Nanobody substitutions against a Pseudomonas DUF2188 domain-containing protein

Target sequence: MSGNYPFVVHYRLHGQAHSVEVESASEAFTPSQARTHVESLHTSVNSSDITDISVSAGQQGGPSEPGHKQAS

Starting nanobody, numbered sequentially: QVQLQESGGGLVQAGGSLRLTCALSERVSSILVMGWFRQPPGKEREFVASLLLDGGVTHYTDSVKGRFTISRDNAENTLYLQMNSLKTEDTAVYYCAAYEYDYSRGGIEVTYWGQGTQVTVSS

The predicted pose of the binder on its target:
Amino acid sequence: MSGNYPFVVHYRLHGQAHSVEVESASEAFTPSQARTHVESLHTSVNSSDITDISVSAGQQGGPSEPGHKQAS
Amino acid sequence: QVQLQESGGGLVQAGGSLRLTCALSERVSSILVMGWFRQPPGKEREFVASLLLDGGVTHYTDSVKGRFTISRDNAENTLYLQMNSLKTEDTAVYYCAAYEYDYSRGGIEVTYWGQGTQVTVSS
Repeated sequence: MSGNYPFVVHYRLHGQAHSVEVESASEAFTPSQARTHVESLHTSVNSSDITDISVSAGQQGGPSEPGHKQAS
Repeated sequence: QVQLQESGGGLVQAGGSLRLTCALSERVSSILVMGWFRQPPGKEREFVASLLLDGGVTHYTDSVKGRFTISRDNAENTLYLQMNSLKTEDTAVYYCAAYEYDYSRGGIEVTYWGQGTQVTVSS
């Protein structure tokens, strides 16, 4: 079964903030896995152009606590 | 040498289904992502779907979301693309692809391509 665990990956590309919703077969979704995923979405882009990668739980209308570390 | 071999292509009526299979000739730990691309007649090769091998995270081009499913067998070196509700615009040669980190560029690139399998969708 695919898509069992929802996450949101936050990152910057060329100074602009992005986020992408993902579903993972594993509950252990790490920033390293997130970087690999995001880099595979932007193969024409150098890895150094993708910065500030962070992962949060998928929370579309769900849990009461956002569970993120970003101040801005 | 890593070799990718696609199978499962063919002629199918619009609305039908096909399942593509990609066999990887050997396990290689440097491969991080696998995916499918397609080249429609007279057009450039375009991205279809990808799967992060660690954790099973997927991504799809918009035109196939909800219709195509990428998956793999963890016990075997096999990648699949289940194609449902096929449309004539899905007609293309489909290529399996494997991605590795390219230290010279500093990013992830497709480093291995299959030979392709033809999918033809007729009305």

All structures and binding effects described here come from prediction rather than measurement.

1. The starting nanobody is the first reference, and its CDR1 Val33 rests against target Ser40. Is p.Val33Gln an improvement or a regression? Prediction: a regression. No reliable pose emerges, perhaps because longer, polar glutamine fits poorly here.

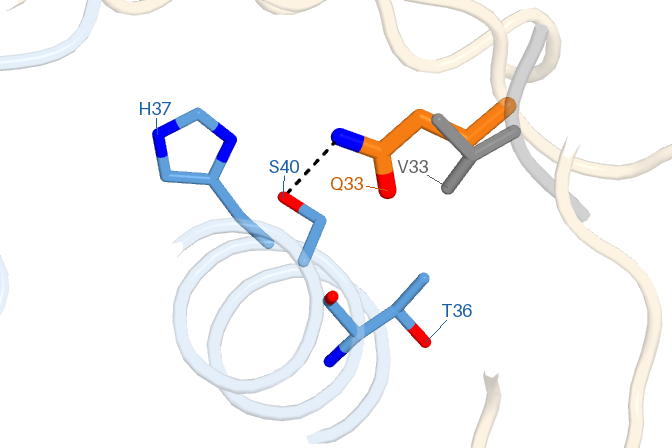
p.Val33Gln near target Thr36, His37 and Ser40, with the old side chain gray, the new one orange and the target's residues blue. The close-ups each come from a single predicted structure, whose polar contacts are dashed; only those that persist from model to model count as bonds in the text.

2. In CDR2, His59 lies against target His37 and Leu41. How does p.His59Leu fare against the reference? Prediction: about equally. Leucine adds target Val20 and Val22, but nanobody Leu32, Val33 and Gly106 lose contacts, possibly offsetting the gains. The reference stays.

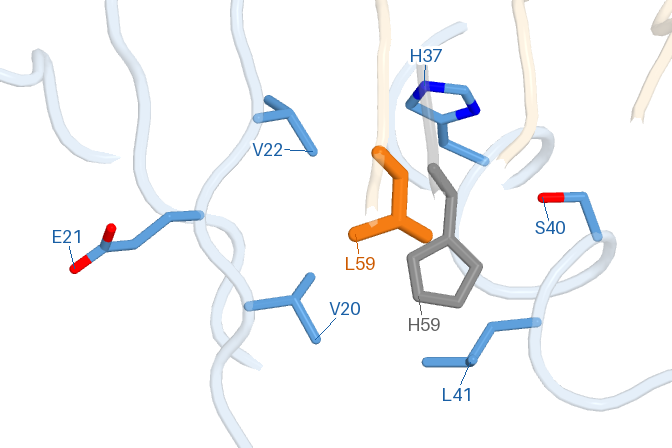
p.His59Leu near target Val20, Val22, His37 and Leu41.

3. CDR3 Tyr99 touches target Ser40 and Thr43. Is p.Tyr99Phe a better binder, a worse one or equivalent? Prediction: equivalent. Phenylalanine keeps both contacts, suggesting that the hydroxyl is dispensable. Tyrosine is retained.

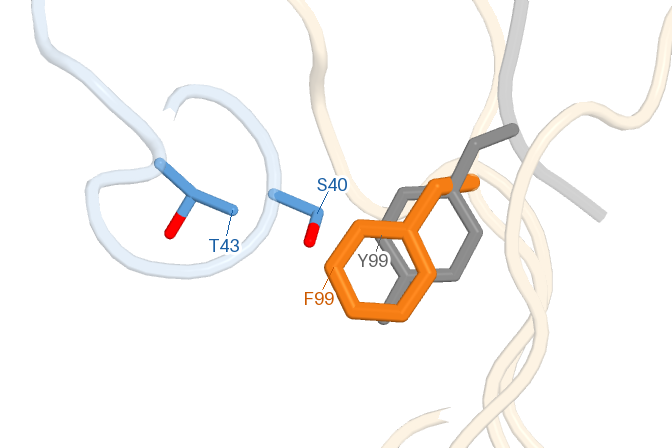
p.Tyr99Phe beside target Ser40 and Thr43.

4. CDR2 Gly56 grazes target Glu23 and Ala25, while His59 meets target His37 and Leu41. Is p.Gly56Phe + p.His59Leu an improvement or a regression? Prediction: an improvement, and the new reference. Phe56 settles against target Ala25; Leu59 contacts target Val20, Val22, His37 and Leu41, and its backbone hydrogen-bonds to His37. Since Leu59 alone performs on par, the gain probably comes from the added ring or from the combination.

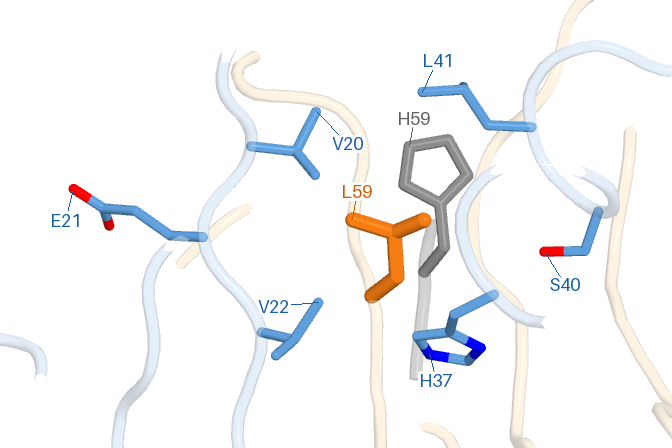
p.His59Leu amid target Val20, Val22, His37 and Leu41.

5. CDR3 Ile108 contacts target Thr36, Glu39 and Ser40, with a backbone hydrogen bond to Glu39. How does p.Ile108Met fare? Prediction: worse. Methionine keeps target Thr36 and Glu39 but loses Ser40 and the hydrogen bond. In this setting, those losses may outweigh new hydrogen bonds from nanobody Ser50 and Gly106.

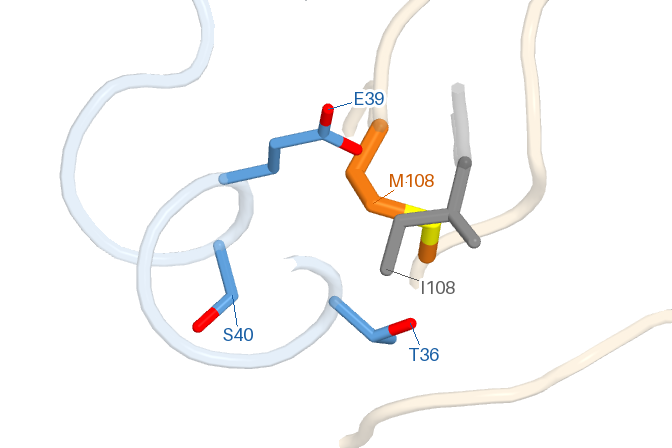
p.Ile108Met near target Thr36, Glu39 and Ser40.

6. Tyr99 now hydrogen-bonds to the backbone of target Ser40, besides touching Ser40 and Thr43. Does p.Tyr99Gln bind better, worse or equivalently? Prediction: worse. Glutamine preserves the interactions with target Ser40 but misses Thr43, and nanobody Ser50 loses a hydrogen bond. With phenylalanine tolerated earlier, the ring appears more valuable than a polar tip.

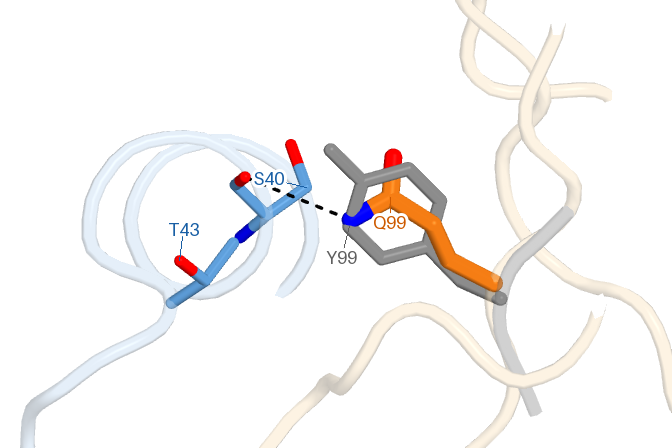
p.Tyr99Gln beside target Ser40 and Thr43.

7. CDR2 Leu52 sits against the target's helical Gln33, Thr36 and His37, and Gly55 forms a backbone-to-backbone hydrogen bond with target Ala25. Is p.Leu52Tyr + p.Gly55Leu an improvement or a regression? Prediction: a large regression. The complex cannot be placed with confidence. Both substitutions add bulk and may crowd the interface, but their effects cannot be separated here.

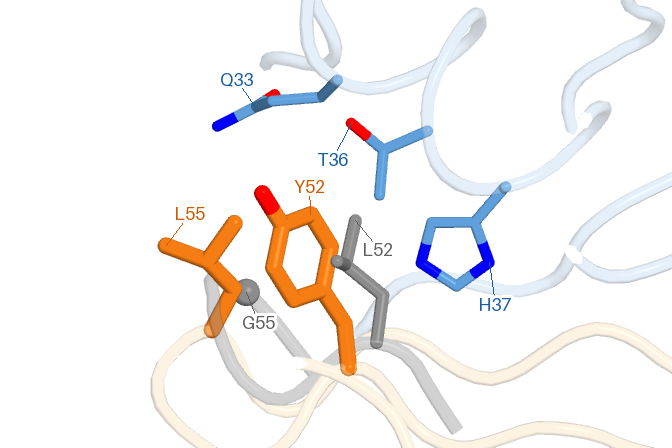
p.Leu52Tyr + p.Gly55Leu, with target Gln33, Thr36 and His37.

8. Leu59 contacts target Val20, Val22, His37 and Leu41, with a backbone hydrogen bond to His37. How does p.Leu59Tyr fare? Prediction: better, so it becomes the reference, keeping Phe56. Tyrosine touches the same residues without that bond. Nanobody Leu32, Val33 and Asp54 regain packing contacts, while Phe47, Ser50 and Leu52 give some interactions up. The broad ring may cover this largely hydrophobic patch between strand and helix while letting CDR1 settle back.

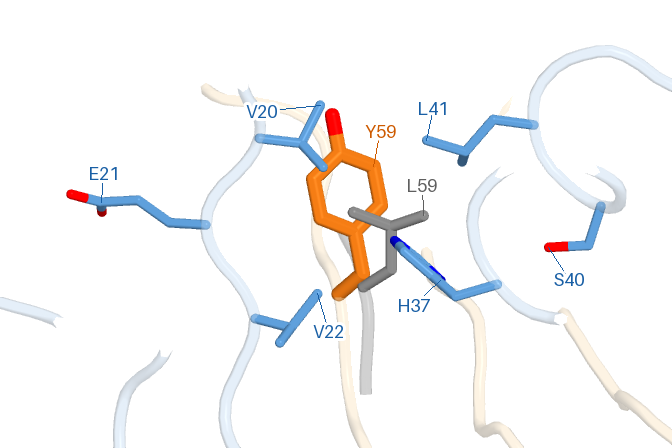
p.Leu59Tyr amid target Val20, Val22, His37 and Leu41.

9. The backbone of Gly55 hydrogen-bonds to target Ser24 and Ala25. Is p.Gly55Glu a better binder, a worse one or equivalent? Prediction: a much worse binder, with no dependable pose. Glycine permits backbone angles that other residues resist, and this loop may need them, or may simply lack room for glutamate.

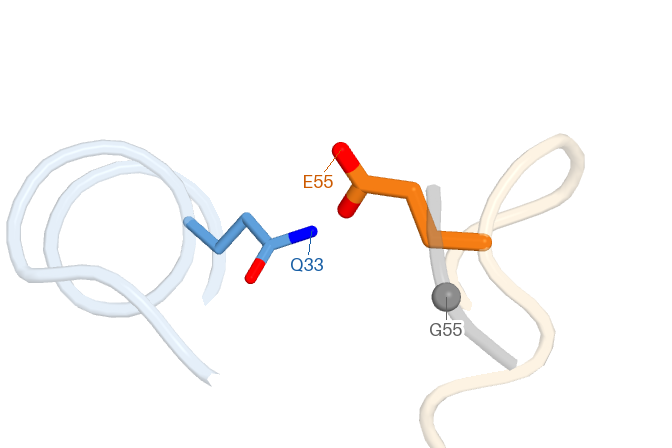
p.Gly55Glu near target Gln33.

10. Ile108 lies against target Thr36, Glu39 and Ser40. Is p.Ile108Asp an improvement or a regression? Prediction: a large regression. Aspartate makes no lasting target contact, nanobody Glu109 comes close to the like-charged target Glu39, and nanobody Arg105 loses its bonds to the backbone of target Thr43 and Val45. Replacing a nonpolar group with an acid near Glu39 probably unsettles CDR3.

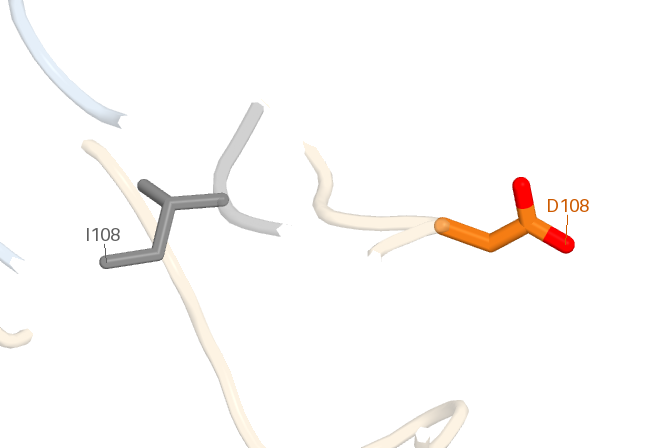
p.Ile108Asp, with the old nanobody laid onto the new pose and no target residue near enough to draw.

11. Gly55 again offers backbone hydrogen bonds to target Ser24 and Ala25. How does p.Gly55Tyr fare? Prediction: far worse. The pose is again uncertain. An uncharged ring suffers like glutamate, which points to space or backbone shape rather than charge alone.

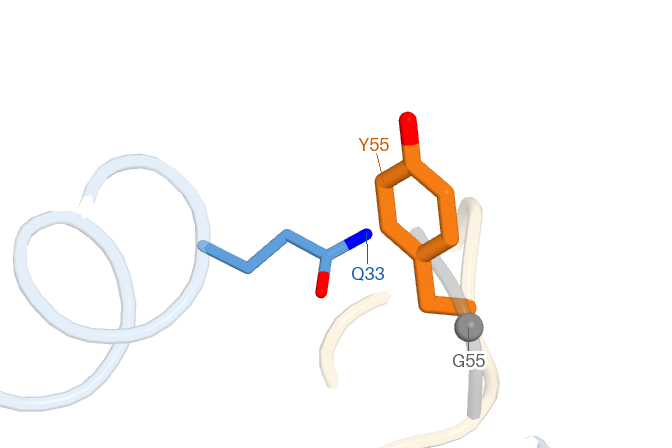
p.Gly55Tyr near target Gln33.

12. Phe56 now only brushes target Glu23, Ser24 and Ala25, while CDR3 Gly106 bonds backbone to backbone with target Ser47. Does p.Phe56Ser + p.Gly106Tyr bind better, worse or equivalently? Prediction: worse. Both positions keep their interactions, yet nanobody Arg105 lets go of the backbone of target Thr43 and Val45. Tyrosine may disturb its neighbor, or the lost Phe56 ring may matter; neither substitution is isolated.

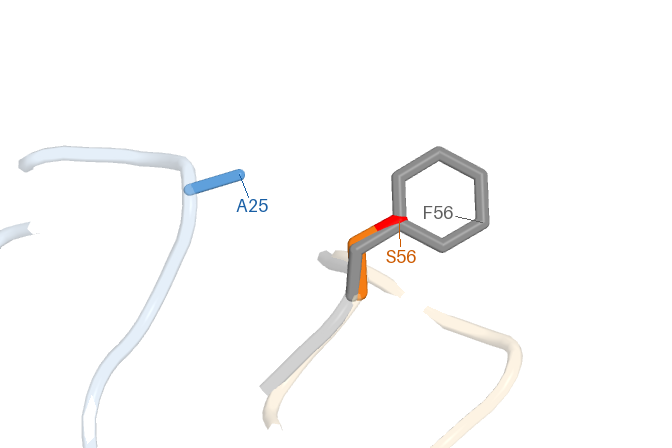
p.Phe56Ser beside target Ala25.

13. With Tyr59 in the reference, Ile108 touches target Thr36, Glu39 and Ser40, without the backbone hydrogen bond it has alongside Leu59. Is p.Ile108Met an improvement or a regression here? Prediction: a large improvement, carried forward as the reference. Methionine contacts target Glu39 and Ser40, and nanobody Arg105 gains a hydrogen bond to target Asn46. The references here and in variant 5 differ only at position 59, so flexible methionine's value apparently depends on how the rest of the nanobody sits. The contacts do not fully explain so large a gain.

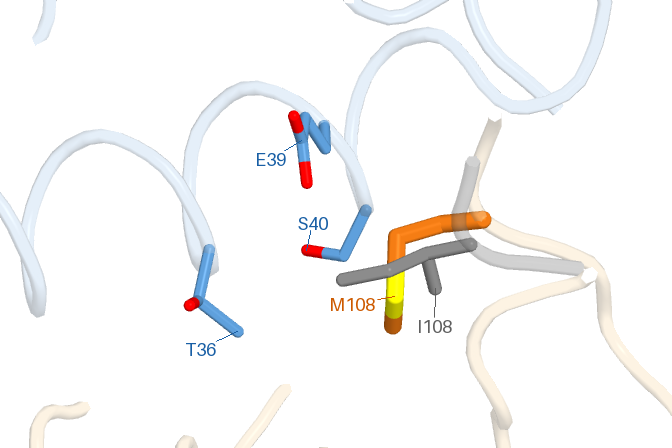
p.Ile108Met near target Thr36, Glu39 and Ser40.

14. CDR3 Gly107 makes only glancing contact with target Val45 and Ser47. How does p.Gly107Pro fare? Prediction: far worse. No credible pose is found. Proline restricts the backbone and removes an amide hydrogen, which could distort the loop presenting nanobody Arg105 and Gly106.

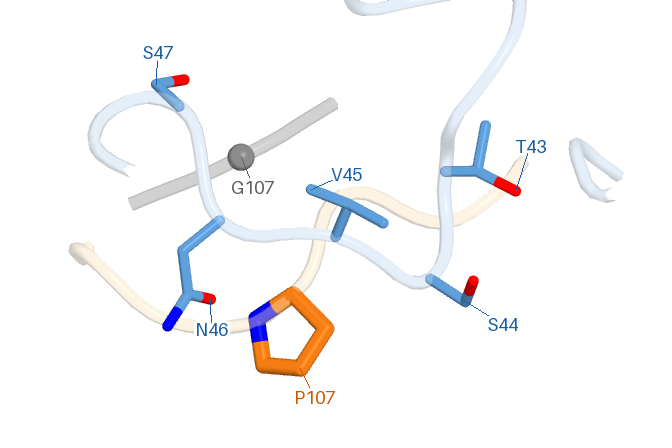
p.Gly107Pro, laid onto the earlier design's pose, near target Thr43 through Ser47.

15. CDR2 Val57 nestles against target Val22, Ser24 and Phe29. Is p.Val57Ser a better binder, a worse one or equivalent? Prediction: equivalent. Serine loses target Val22 but keeps Ser24 and Phe29 and hydrogen-bonds to His37, while nearby contacts rearrange. Polar gains may balance lost packing. Valine is retained.

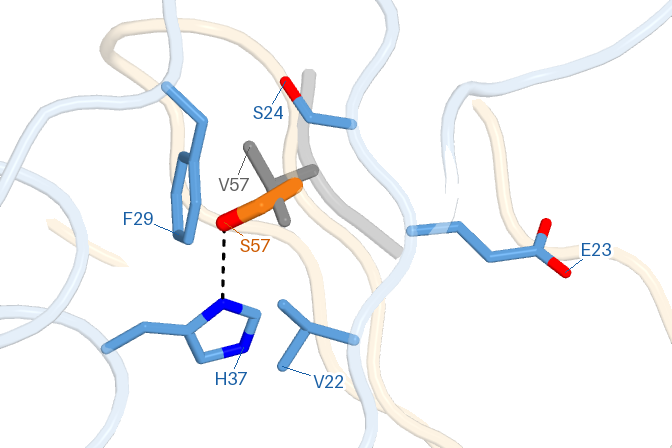
p.Val57Ser among target Val22, Ser24, Phe29 and His37.

16. Val57 still meets target Val22, Ser24 and Phe29. Is p.Val57Phe an improvement or a regression? Prediction: a large regression. The ring keeps those contacts and reaches target Gln33, which nanobody Asp54 no longer packs against. Since valine and serine are both tolerated, the site probably limits size more than polarity.

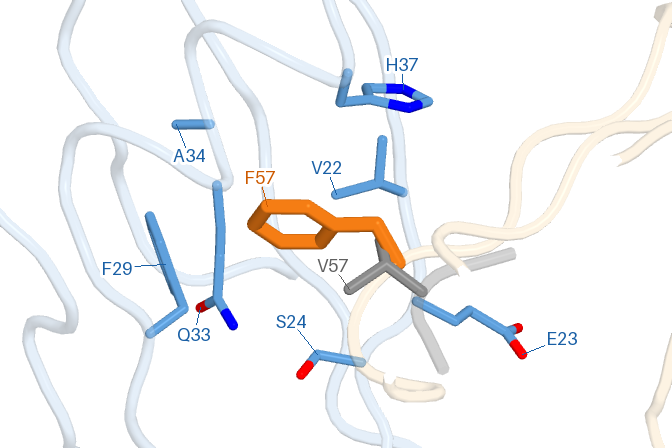
p.Val57Phe among target Val22, Ser24, Phe29, Gln33 and His37.

The best design overall is variant 13, carrying p.Gly56Phe + p.His59Tyr + p.Ile108Met. It has a confidently modelled interface and is predicted to bind far better than the starting nanobody.

Final sequence: QVQLQESGGGLVQAGGSLRLTCALSERVSSILVMGWFRQPPGKEREFVASLLLDGFVTYYTDSVKGRFTISRDNAENTLYLQMNSLKTEDTAVYYCAAYEYDYSRGGMEVTYWGQGTQVTVSS

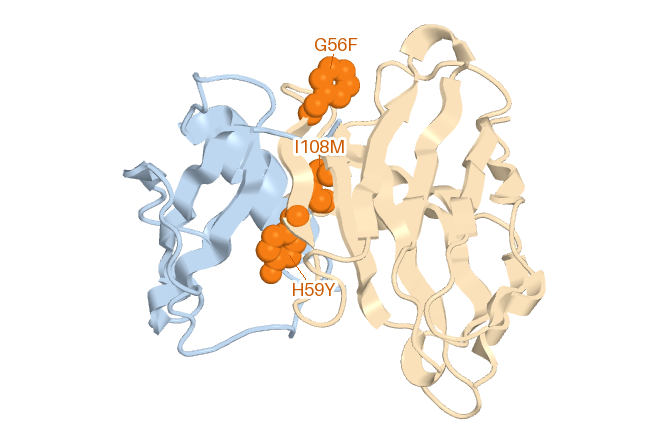
The final complex, with the target pale blue, the nanobody pale orange and side chains that differ from the start as orange spheres.

For this target, the predictions favor a binder whose CDR2 spans strand and helix. That means tyrosine at 59 over target Val20, Val22, His37 and Leu41, a small residue at 57 against target Phe29, and glycine at 55 beside target Ala25. Phenylalanine at 56 belongs to the favored combination, though it is never tested alone.

Along the target helix, the predictions favor keeping nanobody Val33 and an aromatic ring at 99 against Ser40, with a nonpolar residue at 108 against Glu39: methionine alongside Tyr59, isoleucine alongside Leu59. Nanobody Leu32, Leu52 and Asp54 supply further helix contacts, while Arg105 and Gly106 hydrogen-bond to the target stretch from Thr43 to Ser47. The changes predicted to weaken binding, and so to avoid, include replacing Gly55, bulk at 57, glutamine at 33 or 99, proline at 107 and an acid at 108.